# Reviewing a nanobody interface with a Leptospira STAS/SEC14 protein

The target is a STAS/SEC14 domain-containing protein from Leptospira, and the sequence used may be one domain of it.

Target sequence: MSWFKIEGQKVFYANYRGLDGEQMIERLDEIIQIYRLEPEKFYSLIDFTNSFLSEEYISEMMNGEITALRKQKIIKTAVIGLNFAKVAILEVYKVLNGDEKFKLFDTKEEALEWLTSEIKKRTS

The binder is a nanobody (VHH) of 120 residues, starting from this sequence: QVQLVESGGALVQPGGSLRLSCAASGFPSSSGIMSWYRQAPGKEREWVAAIIALDDKTSYEDSVKGRFTISRDDARNTVYLQMNSLKPEDTAVYYCARITFVDKRNYLYWGQGTQVTVSS

The site is largely helical. The target offers hydrophobic side chains at I58, M62, F84, A85, A88, I89, V92, V95 and L96, polar ones at E55, S59 and N63, and a loop carrying F52 and L53. In the starting design, the binder's CDR3 covers that loop and the stretch from F84 to I89, CDR2 lies along E55 to N63 and reaches V92 and L96, and framework residue W47 meets target V95.

All structures and outcomes here are computed, so every gain or loss in binding is a prediction rather than a measurement. Numbering is sequential along each chain, and all changes are to the binder.

## S30->N and K104->G

According to the structural model, S30->N with K104->G increases binding to the target. Position 30, in CDR1, has no stable target contact as either residue. In CDR3, K104 rests against target F52, which the glycine only grazes. The contacts do not explain the gain, and neither change is tested alone. Both carry forward into the running best.

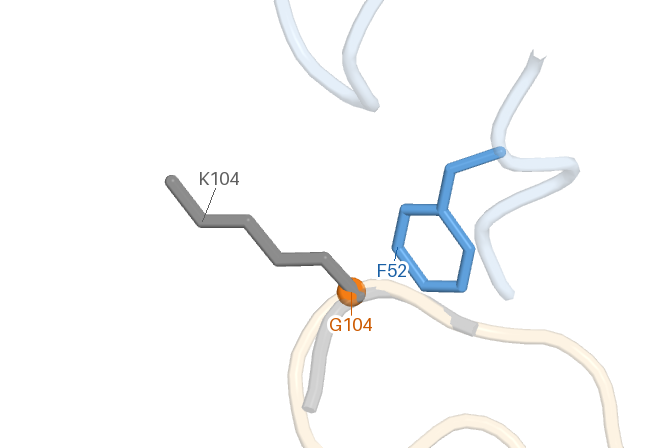
K104->G beside target F52, with the old side chain in gray, the new residue in orange and the target in blue. The close-ups each come from a single predicted structure, whose polar contacts are dashed; the text counts only contacts that most of the models share.

## N106->V

Scored against the target, N106->V shows a large loss in predicted affinity. N106, in CDR3, lies against target F52 and L53 and hydrogen-bonds to the L53 backbone. With valine, the binder has no reliable placement. A valine side chain cannot make that bond, which plausibly accounts for the loss. N106 stays.

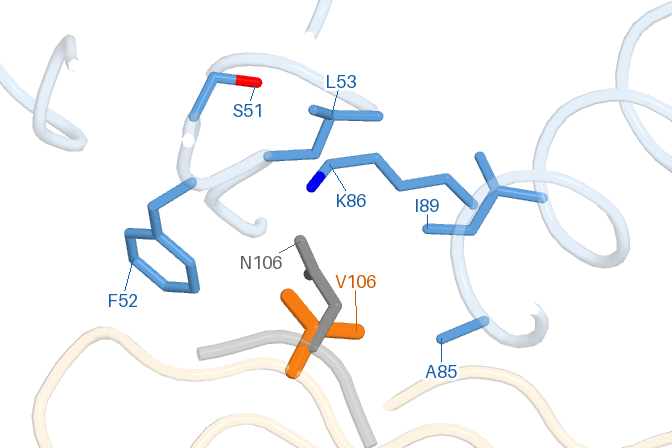
N106->V, overlaid on the earlier pose, among target S51, F52, L53, A85, K86 and I89.

## I99->L

For I99->L, predicted affinity is far lower than that of the running best. I99, in CDR3, contacts target A88 and I89, while the leucine design yields no dependable complex. The two side chains match in size and are both hydrophobic, so the loss suggests that shape matters against this helix, perhaps isoleucine's branch next to the backbone. I99 stays.

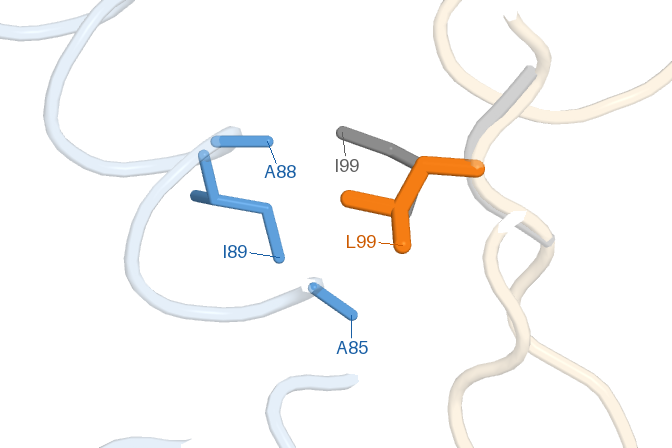
I99->L, overlaid on the earlier pose, with target A85, A88 and I89.

## G32->K and L54->F

The modeled complex suggests that G32->K with L54->F greatly loosens binding versus the running best. G32 in CDR1 skims target E55, and L54 in CDR2 leans on it. Lysine might seem a natural partner for that glutamate, but the design has no trustworthy pose. Both changes add bulk near the same residue, so crowding is possible. Neither is kept.

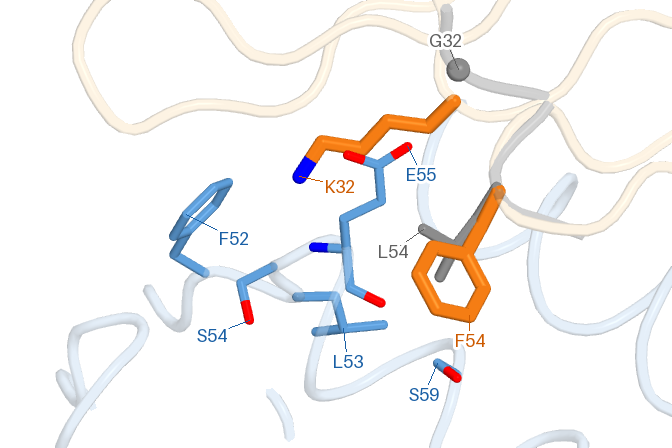
L54->F and G32->K, overlaid on the earlier pose, with target F52, L53, S54, E55 and S59.

## I33->A and G104->S

According to the structural model, I33->A with G104->S sharply decreases binding. Beforehand, I33 in CDR1 lightly touches target I58, I89 and V92, and G104 brushes target F52. Afterward, the binder's position is uncertain. Alanine may leave a gap over hydrophobic surface, or serine may alter the CDR3 loop. Both changes are dropped.

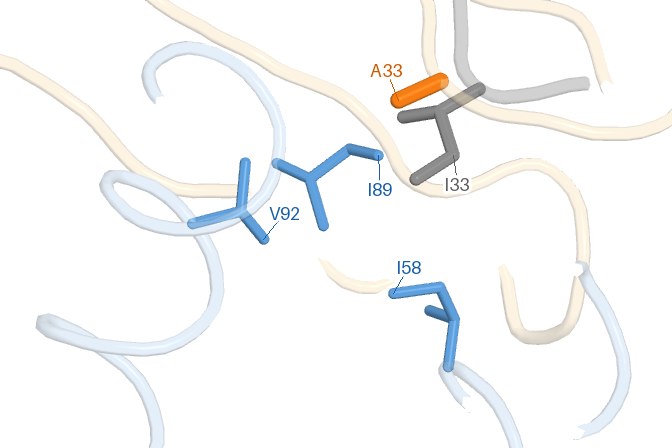
I33->A with target I58, I89 and V92.

## I33->M and N106->M

The design with I33->M and N106->M shows a large loss in computed affinity. No credible interface replaces the light contacts of I33 or the hold of N106 on target F52 and L53. Methionine at 106, like valine, lacks the amide that can bond to the target backbone. That could be enough to explain the result, leaving the effect of M33 unknown. The running best stands.

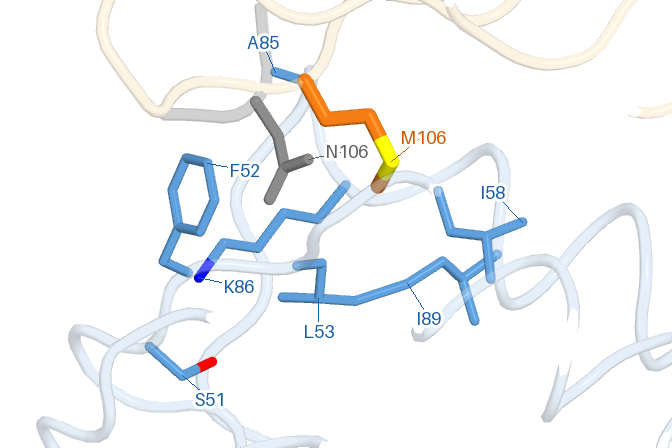
N106->M with target S51, F52, L53, I58, A85, K86 and I89.

## I99->V, G104->R and N106->S

With I99->V, G104->R and N106->S, expected affinity falls far below that of the running best. These CDR3 changes shorten the side chain facing target A88 and I89, add a long charged one near target F52, and shorten the one bonded to target L53. The new contacts cannot be read with confidence. Serine may be too short to preserve the hydrogen bond, but any of the changes could be responsible, and none is kept.

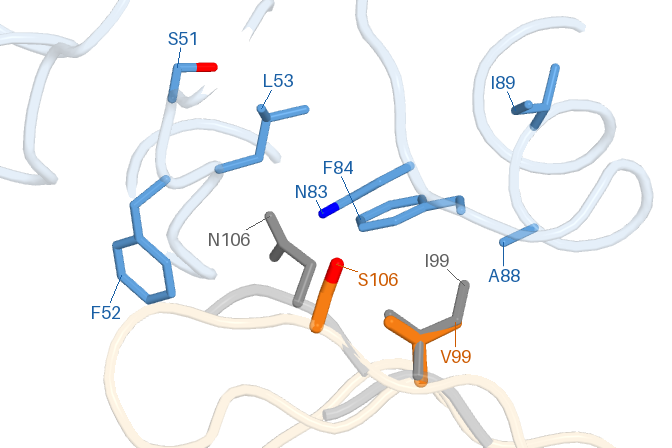
N106->S and I99->V with target S51, F52, L53, N83, F84, A88 and I89.

## G104->I

The modeled complex suggests that G104->I alone greatly loosens binding. Glycine makes only marginal contact with target F52, and isoleucine, though a reasonable partner for an aromatic ring, leaves the binder without a settled pose. Since the starting design accommodates lysine here, size alone is an unlikely cause. The loop may need a backbone shape that a beta-branched residue disfavors. G104 stays.

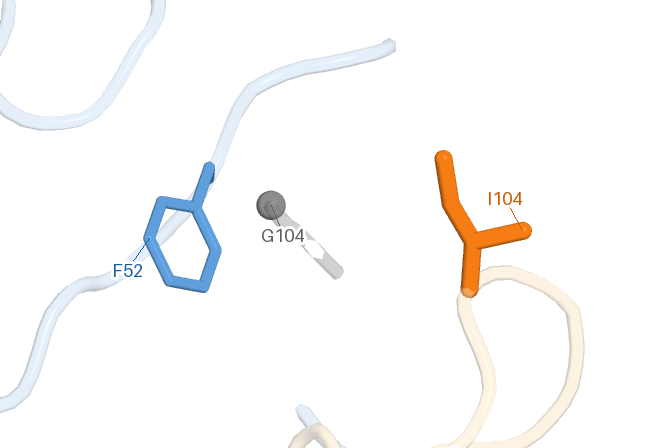
G104->I, overlaid on the earlier pose, beside target F52.

## L54->F and N106->I

According to the structural model, L54->F with N106->I strongly decreases binding. The original residues contact target E55 and the F52–L53 loop respectively, and the new design cannot be placed reliably. Losing the side-chain hydrogen bond at 106 is again a likely contributor, while the phenylalanine's share remains unresolved. Neither change carries forward.

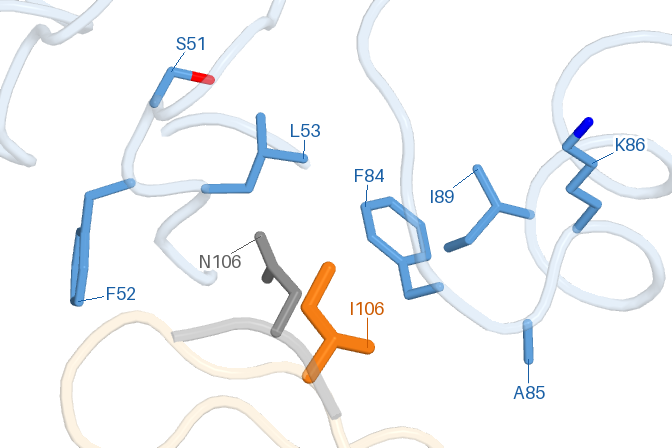
N106->I with target S51, F52, L53, F84, A85, K86 and I89.

## L54->Y

Scored against the target, L54->Y gives a large predicted loss in affinity. Leucine sits against target E55, whereas tyrosine produces no convincing complex. This isolated change suggests that a large aromatic ring fits poorly here, in keeping with both phenylalanine designs. L54 stays.

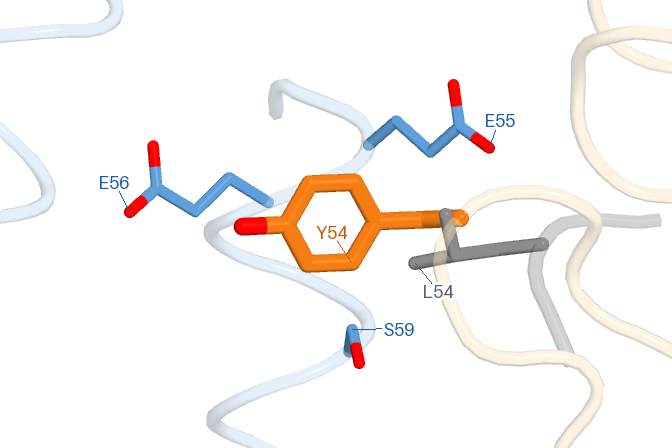
L54->Y with target E55, E56 and S59.

## A50->M

For A50->M, predicted affinity is higher than that of the running best. Alanine at this CDR2 position contacts target V92, and methionine keeps that contact while extending to target M62. A long, flexible, nonpolar side chain plausibly fills space between the two.

The surrounding contacts shift too. The binder's G32 backbone gains a hydrogen bond to target E55, I33 settles against target I58, and W47 reaches target V92. Binder I52 loses target M62, and D55 and K57 lose their hydrogen bonds to target N63, which therefore appear dispensable. M50 joins the running best.

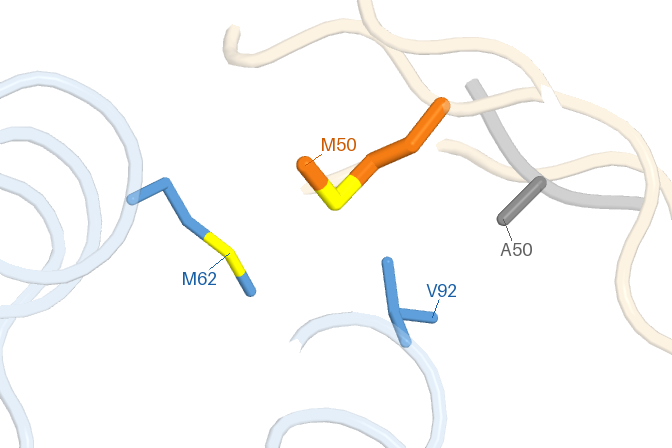
A50->M with target M62 and V92.

## G32->E and I52->Y

The modeled complex suggests that G32->E with I52->Y binds much more loosely than the new running best. Before the changes, the G32 backbone bonds to target E55, and I52 in CDR2 contacts target E55 and S59. After them, the pose is unreliable. Glutamate may repel E55, or tyrosine may crowd the helix. Both are discarded.

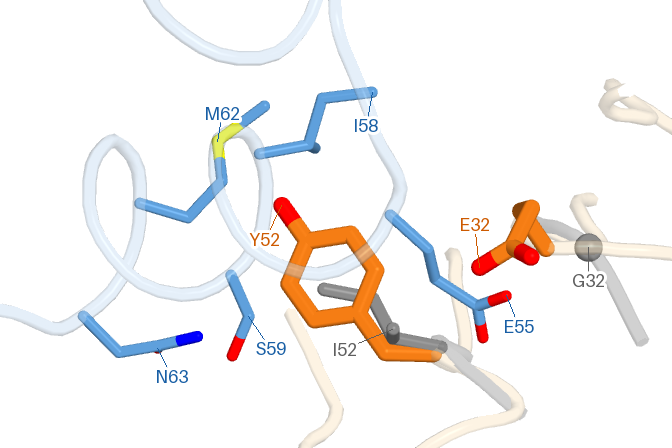
I52->Y and G32->E, overlaid on the earlier pose, with target E55, I58, S59, M62 and N63.

## N106->L and Y107->V

According to the structural model, N106->L with Y107->V greatly decreases binding. In the running best, N106 contacts target F52 and bonds to the L53 backbone, while its CDR3 neighbor Y107 just reaches target A85. The changed design has no well-defined interface. Leucine is close to asparagine in shape but nonpolar, which again points to the amide, although V107 may contribute. Neither is kept.

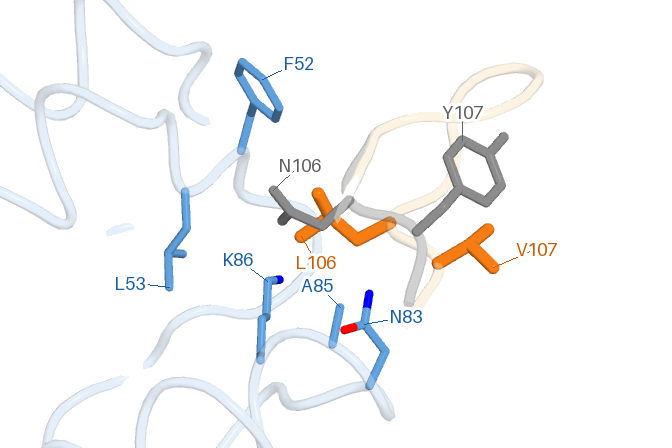
N106->L and Y107->V, overlaid on the earlier pose, with target F52, L53, N83, A85 and K86.

## A53->Y and F101->N

The design with A53->Y and F101->N shows a large loss in modeled affinity. A53, in CDR2, bonds through its backbone to target E55, and F101, in CDR3, spreads across target F52, L53, S54, E55 and I58. No dependable arrangement emerges with the replacements. Losing the ring's broad packing is a likely cause, though bulk at 53 could also hurt. The running best is unchanged.

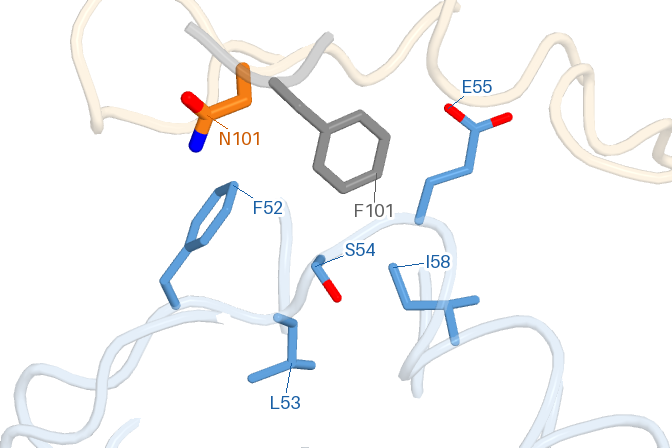
F101->N, overlaid on the earlier pose, with target F52, L53, S54, E55 and I58.

## I52->M, A53->G and L108->I

With I52->M, A53->G and L108->I, predicted affinity is far higher than that of the running best. M52 retains the contacts with target E55 and S59 and adds I58. G53 preserves the backbone hydrogen bond to target E55. In CDR3, I108 contacts target F84 as well as the A85 that leucine reaches.

Elsewhere, binder I33 gains target E55, and N106 regains packing against target L53 and adds a backbone hydrogen bond to target N83. Binder M50 loses target M62, and the bonds from G32 to target E55 and from D55 to target S59 disappear. Better hydrophobic fit may underlie the gain, but no single change can take the credit. All three are kept.

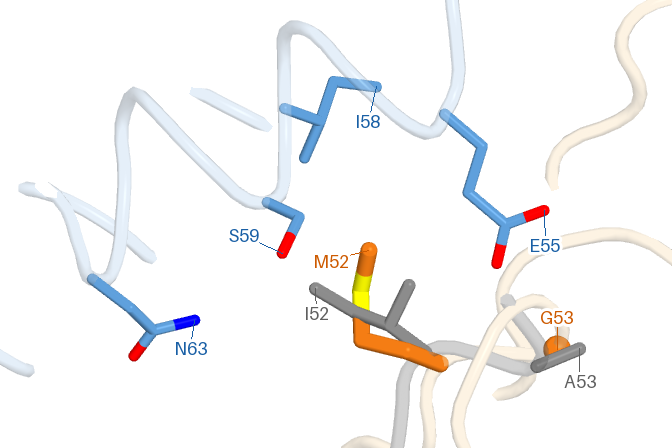
I52->M and A53->G with target E55, I58, S59 and N63.

## The resulting design and what the target favors

The best design overall combines S30->N, A50->M, I52->M, A53->G, K104->G and L108->I. It is predicted to bind far better than the start, and its interface is modeled with confidence.

Final sequence: QVQLVESGGALVQPGGSLRLSCAASGFPSNSGIMSWYRQAPGKEREWVAMIMGLDDKTSYEDSVKGRFTISRDDARNTVYLQMNSLKPEDTAVYYCARITFVDGRNYIYWGQGTQVTVSS

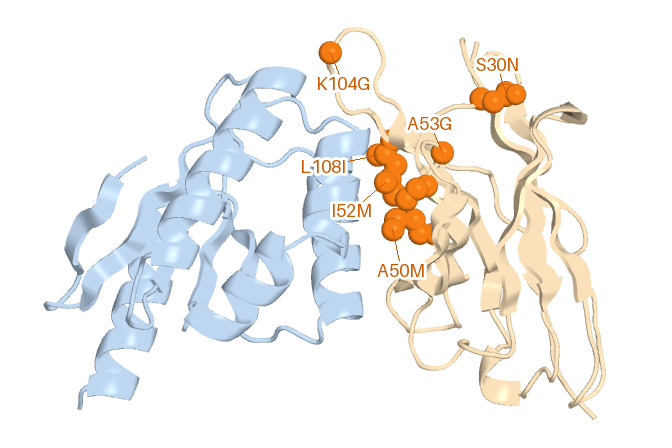
The whole final complex, with the target in pale blue, the binder in pale orange and the side chains that differ from the start as orange spheres.

The predictions favor a mostly hydrophobic binding face with a few well-placed hydrogen bonds. In CDR3, that means asparagine at 106 to bond to the target's L53 backbone, isoleucine at 99 against target I89, phenylalanine at 101 across the target's F52 loop and I58, and an aliphatic residue at 108 against target F84 and A85.

In CDR2, they favor methionine at 50 on target V92, methionine at 52 on target I58, a small residue at 53 and leucine at 54, with the last two offering backbone bonds to target E55. Binder I33 supports this patch, while binder W47, S59 and E61 together cover target V92, V95 and L96. The preferences at 50, 54, 99 and 106 rest on isolated changes, and the others are less certain.

The predictions argue against replacing N106, or placing leucine at 99, an aromatic ring at 54 or isoleucine at 104. Charged residues at 32 and tyrosine at 52 or 53 also look unfavorable, though each appears only alongside another change.